Side chain substitutions in a minibinder against a bacterial coiled coil protein

The target, a coiled coil domain-containing protein from Pseudomonadota (possibly one domain of it): MSRREEIIARLKEQLDHLNQQIDVLEAKAQQASGEAKQQYAARIAQLKEMARPANEKLGELVAAGEDRWQKIEAETEKVYKAFVHSYNYFKSQLK

The starting design, an 89-residue minibinder: STPAEEARALAREILAKAEERGLDPDELREALEALIEIKREAEEAGEEVDPEEAQEYLDRLMDYLKQFRAEGNNDIADILFEFIIVFNQ

Structure prediction before any mutation:
């Protein structure tokens, strides 16, 4: 297995793990009430929309050129940063 | 092996290749070593990494990744991207 094939496999596992963590956050957000619930739902929806392009592009990477790798790396960075921001926000709001 | 141990092996590969090419990787080495230590400490404590502690170093690595891609150092870039993924496991 080439290094690029290994990277794709690790990315797929990591994005699956992030999706599971998003589902946990979504369940916790349903326990909130009022405006806090709406703010959590909006942030979760934004996270899901940011992760979707990265997931769709993984299947293309096996045969991809260097420009496509730069693009998926940038999308991966955006997903990681958005998840960290939302995770810390929810963590700070939960008891 | 643990994710911190995998990350250390990847860092050794990155730095060896940078040295072979005459690159001066002081800031790259600092960021890689800091992240490995952050990960190792979290693993020993049974905790997740504190994202605020890691973010400055991860941002530096992302800048290096973009630089390596722009320079055509794609083998180093591939290993660096794998490091970033392993760190976030």

The site was a helical surface, with target R3, R10 and the nonpolar I7 and L11 on one side, and target E73, E77, Y80 and K81 on the other. The binder met it mainly with its third and fourth helices, while its first helix added salt bridges to the arginines. All structures and outcomes here were computed rather than measured, so binding means predicted binding. Each mutant was made from, and compared with, the best design so far, which I call the incumbent. Substitutions always refer to the binder.

The first mutant combined L65F and D78G, and predicted binding deteriorated sharply relative to the starting design. L65, in helix 3, had packed against target E73, while D78, in helix 4, had lain against target R4 and formed a salt bridge with it. The mutant could not be placed on the target with confidence. Phenylalanine needs more room than leucine, and glycine removes the charge and tends to loosen a helix, so either could have been responsible.

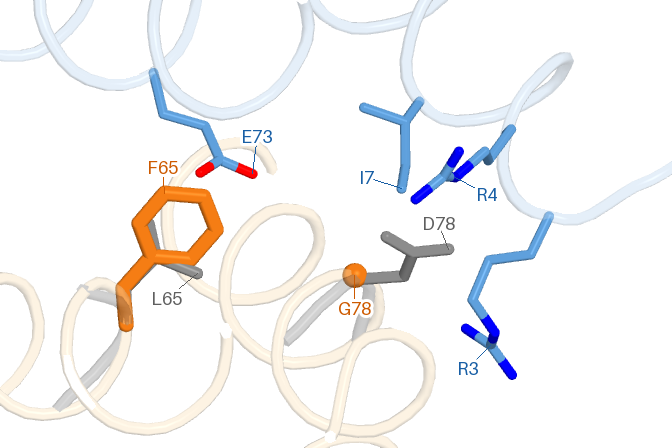
D78G and L65F overlaid on the earlier pose near target R3, R4, I7 and E73, with old side chains in gray, new ones in orange and target residues in blue. Here and below, any dashes link polar atoms that lie close in one sampled model; only those that persist from model to model count as bonds in the text.

What R69M with I85R did to modelled binding was weaken it greatly. Binder R69, in helix 3, had made salt bridges to target E66 and E73 and packed on Q70. I85, in helix 4, had rested on target R10 and L11. No reliable pose emerged. Methionine cannot pair with an acid, and an arginine at 85 would bring positive charge next to target R10, but the effects could not be separated.

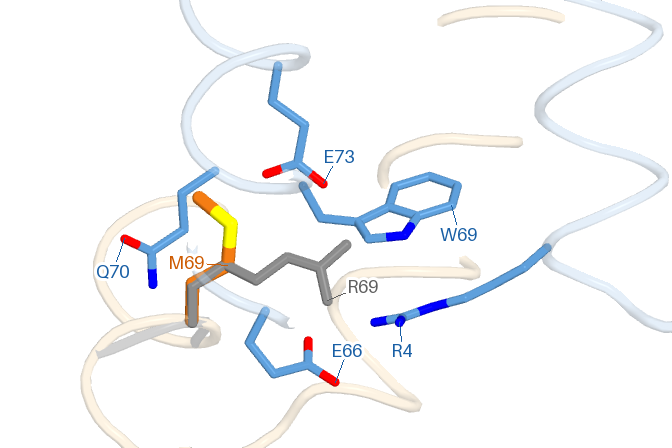
R69M overlaid on the earlier pose, with target R4, E66, W69, Q70 and E73.

With R69S alone, predicted affinity was far lower than the incumbent's, and the binding mode was uncertain. Serine relieved the like-charge approach to target R4, but it had neither the length nor the charge to engage target E66 and E73. Those salt bridges were presumably worth more than the repulsion cost.

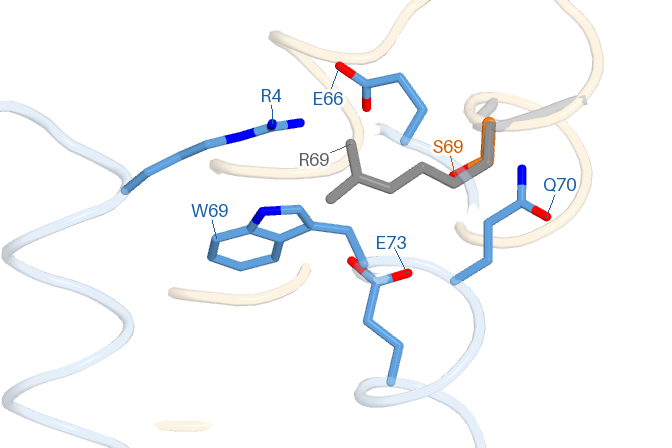
R69S overlaid on the earlier pose, with target R4, E66, W69, Q70 and E73.

Next came N88P, and computed binding improved. At the end of helix 4, the asparagine had packed on target Y80, whereas the proline packed on target V84 and the pose shifted. Binder M62 gained contact with target A74, and binder N74 hydrogen-bonded to target Q70, while the contacts with target E66 disappeared. Proline usually disrupts a helix, but one residue from the chain's end there was little to disrupt. The gain may have owed more to the repositioning than to the ring itself. This mutant became the incumbent.

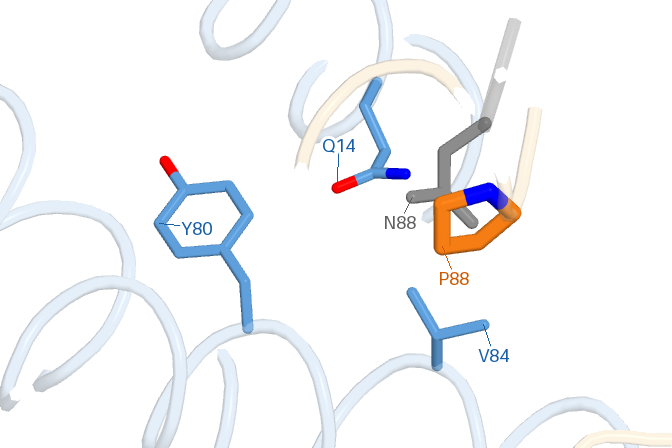
N88P, with target Q14, Y80 and V84.

The effect of E82D was to weaken predicted binding severely. From helix 4, E82 had bridged to target R3 and R10 and packed on R3 and I7, despite the nearby negative charge of target E6. The aspartate version found no convincing placement. It kept the charge but was one methylene shorter, which suggests that reach mattered, although aspartate's poorer fit in helices may have contributed.

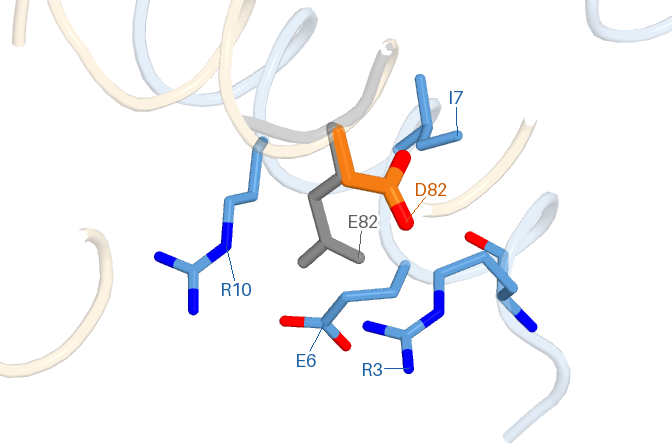
E82D overlaid on the earlier pose, with target R3, E6, I7 and R10.

The mutant carrying M62Y and K66N had a much higher predicted affinity than the incumbent. Both positions were in helix 3. M62 had packed on target A74 and E77, and the tyrosine packed on target K81 instead, a reasonable match since an aromatic ring can lie along a lysine's aliphatic stem. Binder K66 had paired with target E77 in the starting design, but by now it had no steady contact, and neither did the asparagine.

The pose moved again. Binder L65 settled on target E77, and binder R69 gained a salt bridge to E77 while leaving the vicinity of target R4. That better charge environment could explain the gain, though neither substitution was tested alone. Both were carried forward in the new incumbent.

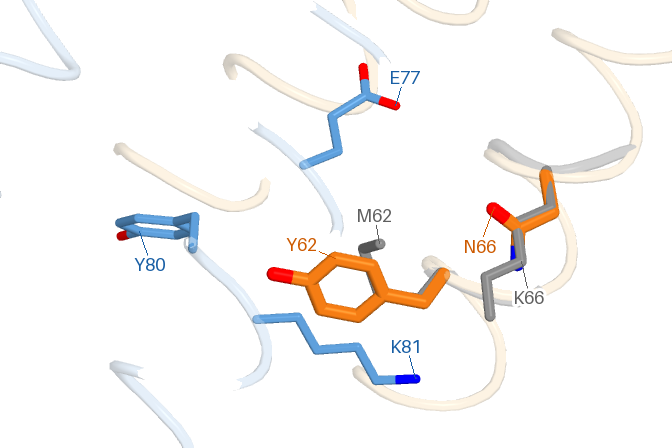
M62Y and K66N, with the old binder overlaid on the new pose, beside target E77, Y80 and K81.

For E48Q, modelled binding deteriorated steeply. This loop glutamate had formed a salt bridge with target K91, whereas the neutral glutamine hydrogen-bonded to target H17. The binder shifted, gaining contacts with target V84 and Y87 but losing the packing of Y62 on target K81 and L65 on target E77. I infer that the charge pair had helped hold helix 3 in position.

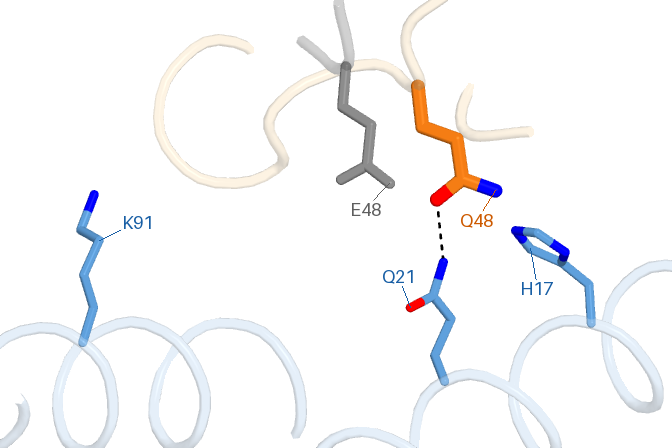
E48Q, with target H17, Q21 and K91.

Substituting L65W weakened predicted binding drastically. The leucine had been packing on target E77, close to where binder R69 made its salt bridges, and the tryptophan mutant had no trustworthy pose. The indole was probably too bulky for that spot, which would also fit the earlier result involving phenylalanine.

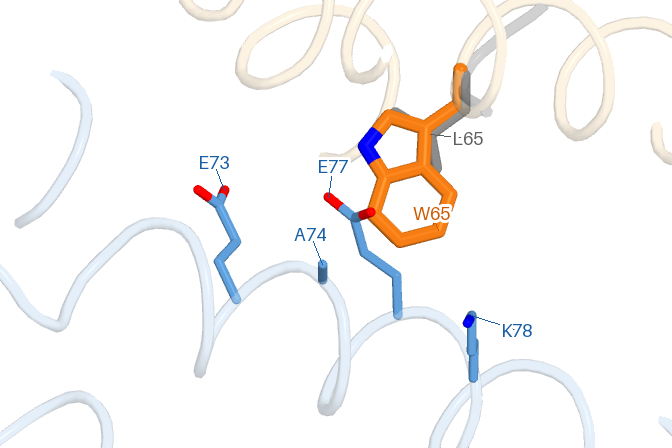
L65W overlaid on the earlier pose, with target E73, A74, E77 and K78.

The computed affinity of the E48F variant was far below the incumbent's. The ring packed on target H17 in place of the salt bridge to target K91. Elsewhere binder F81 gained packing on target E73, but R69 lost its own packing there, as did E82 on target R10 and I85 on target Y80. Polar and aromatic replacements had now both reached H17 and fared badly, pointing to the lost negative charge as the common cause.

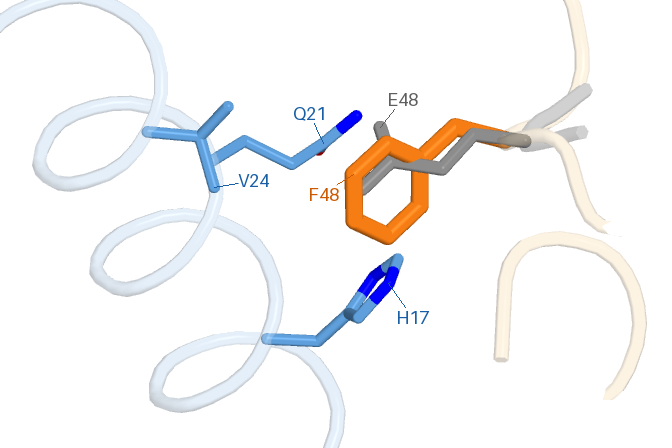
E48F, with the old binder overlaid on the new pose, beside target H17, Q21 and V24.

When L65F was paired with F81L, predicted binding fell a long way. Binder F81, in helix 4, had spanned target I7, E77 and Y80, with L65 also resting on E77. The model could not settle on a complex. Adding a ring at 65 evidently did not make up for removing one at 81, but either substitution might have done the damage.

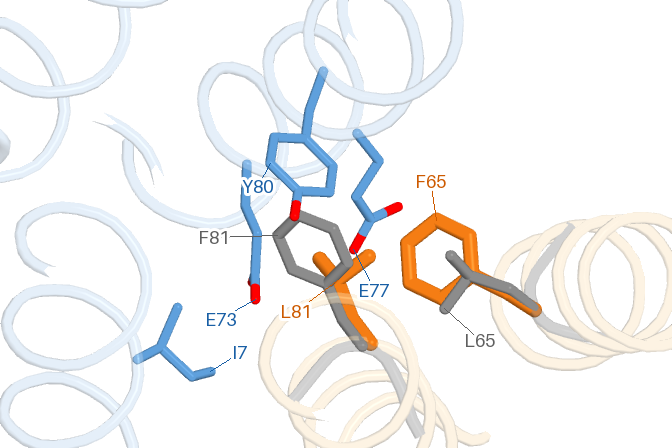
F81L and L65F overlaid on the earlier pose, with target I7, E73, E77 and Y80.

What R69F did was greatly weaken modelled binding. The arginine had packed on target E73 and bridged to both E73 and E77, and without it no dependable pose remained. Phenylalanine offered bulk but nothing to complement the carboxylates, so size alone was apparently insufficient.

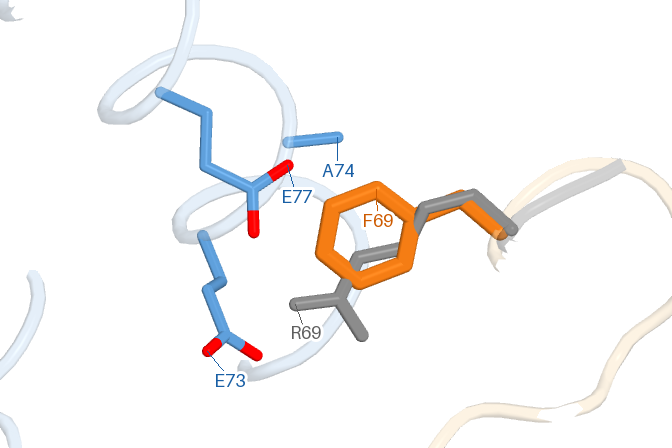
R69F overlaid on the earlier pose, with target E73, A74 and E77.

The I85F variant's predicted affinity was also much lower. The isoleucine had nestled among target R10, L11, Q14 and Y80, and the mutant's placement was too uncertain to read contacts from. Since phenylalanine is hydrophobic too, the likely problem was shape, with a broad, rigid ring in a space suited to a compact branched side chain.

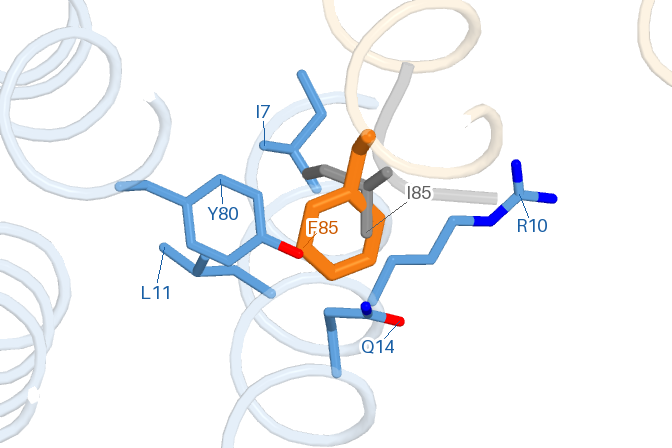
I85F, with target I7, R10, L11, Q14 and Y80.

With E82Q and I85R together, computed binding deteriorated heavily. Binder E82 had paired with target R3 and R10, and I85 had packed on R10 and its neighbors. No credible pose was found. The substitutions removed a negative charge and added a positive one beside an already basic patch, so repulsion was plausible, though their shares of the loss were unknown.

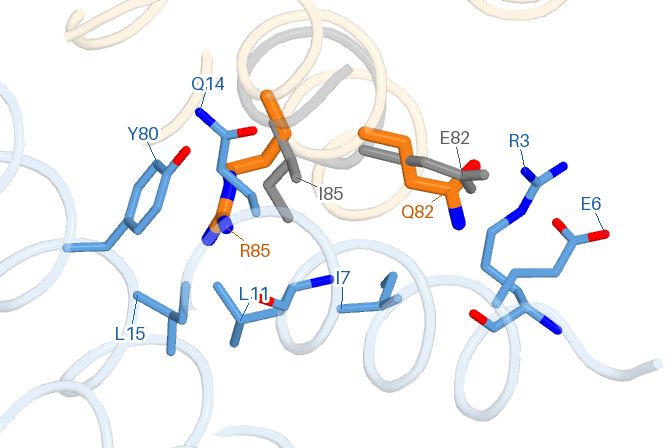
I85R and E82Q overlaid on the earlier pose, with target R3, E6, I7, L11, Q14, L15 and Y80.

Introducing R69Y weakened predicted binding by a wide margin, again leaving the pose unresolved. A tyrosine hydroxyl can hydrogen-bond to a carboxylate, but it apparently could not stand in for the salt bridges to target E73 and E77. Every replacement tried at 69 had lacked the positive charge.

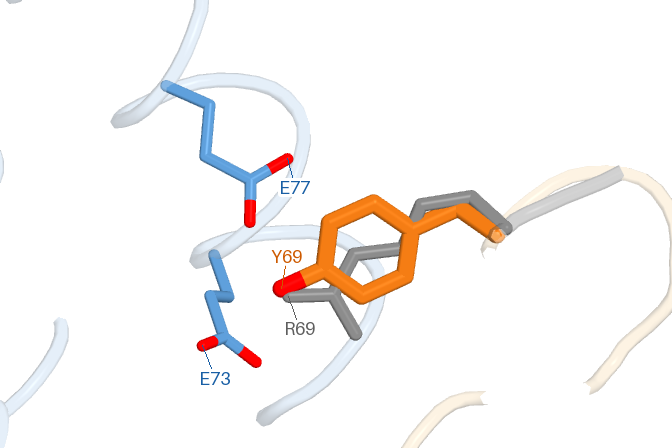
R69Y overlaid on the earlier pose, with target E73 and E77.

The D78W and I84L mutant had a far lower modelled affinity than the incumbent. In helix 4, D78 had packed on target I7 while sitting near the like charge of target E73, and I84 had only grazed target Y80. Removing that repulsion looked attractive on paper, yet the mutant had no well-defined pose. Crowding by tryptophan was one possibility, but the leucine could not be ruled out.

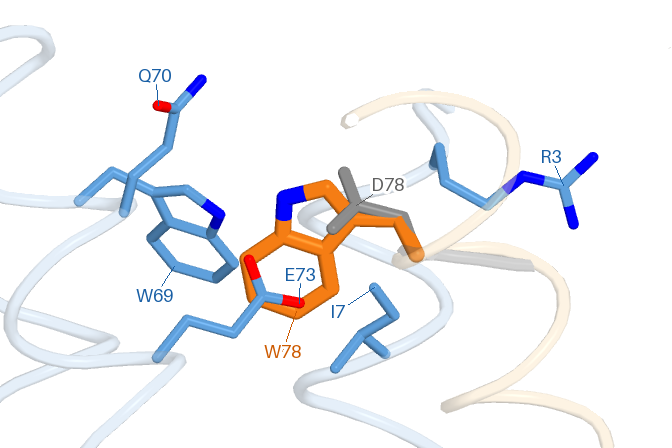
D78W overlaid on the earlier pose, with target R3, I7, W69, Q70 and E73.

Then came P88N, and predicted binding improved. The proline had by now been making only glancing contact with target Q14. The restored asparagine made a backbone hydrogen bond to Q14 and a hydrogen bond to target Y80, and binder E82 gained packing on target E6. This reversed an earlier favorable substitution, but M62Y and K66N had shifted the pose in between, which probably let asparagine make bonds it had lacked at the start. It was kept.

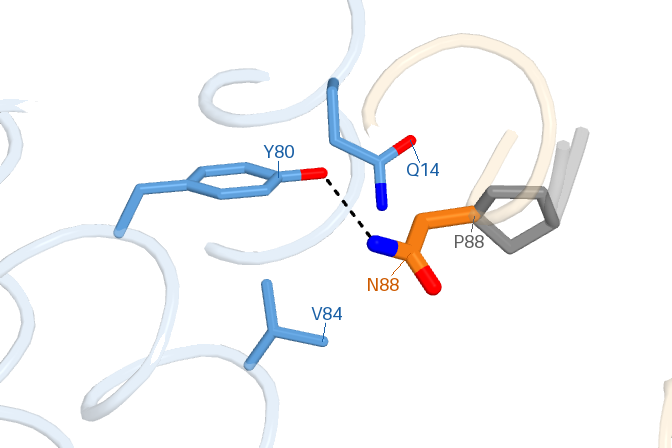
P88N, with target Q14, Y80 and V84.

That mutant was the best overall, with a confidently modelled interface and far better predicted binding than the starting design, from which it differed only by M62Y and K66N.

The final sequence: STPAEEARALAREILAKAEERGLDPDELREALEALIEIKREAEEAGEEVDPEEAQEYLDRLYDYLNQFRAEGNNDIADILFEFIIVFNQ

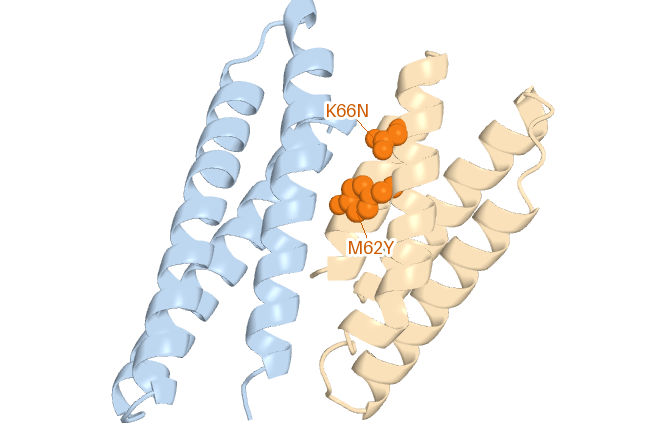
The whole final complex, with the target in pale blue, the binder in pale orange and the side chains that differ from the start as orange spheres.

Taken together, the predictions favored a binder that matched this target's separate charged patches: arginine at 69 for target E73 and E77, a full-length glutamate at 82 for target R3 and R10, and glutamate at 48 for target K91. Between those anchors they favored moderately sized aliphatic residues, leucine at 65 against target E77 and isoleucine at 85 against target R10, L11 and Y80. Binder F81 spanned the middle of the site, though it was never changed alone. Tyrosine at 62, lying on target K81, was favored together with asparagine at 66, and in that setting position 88 preferred an asparagine that could hydrogen-bond to target Q14 and Y80. The predictions argued against removing the charge at 48 or 69, shortening the side chain at 82, or putting large aromatic rings at 65 or 85.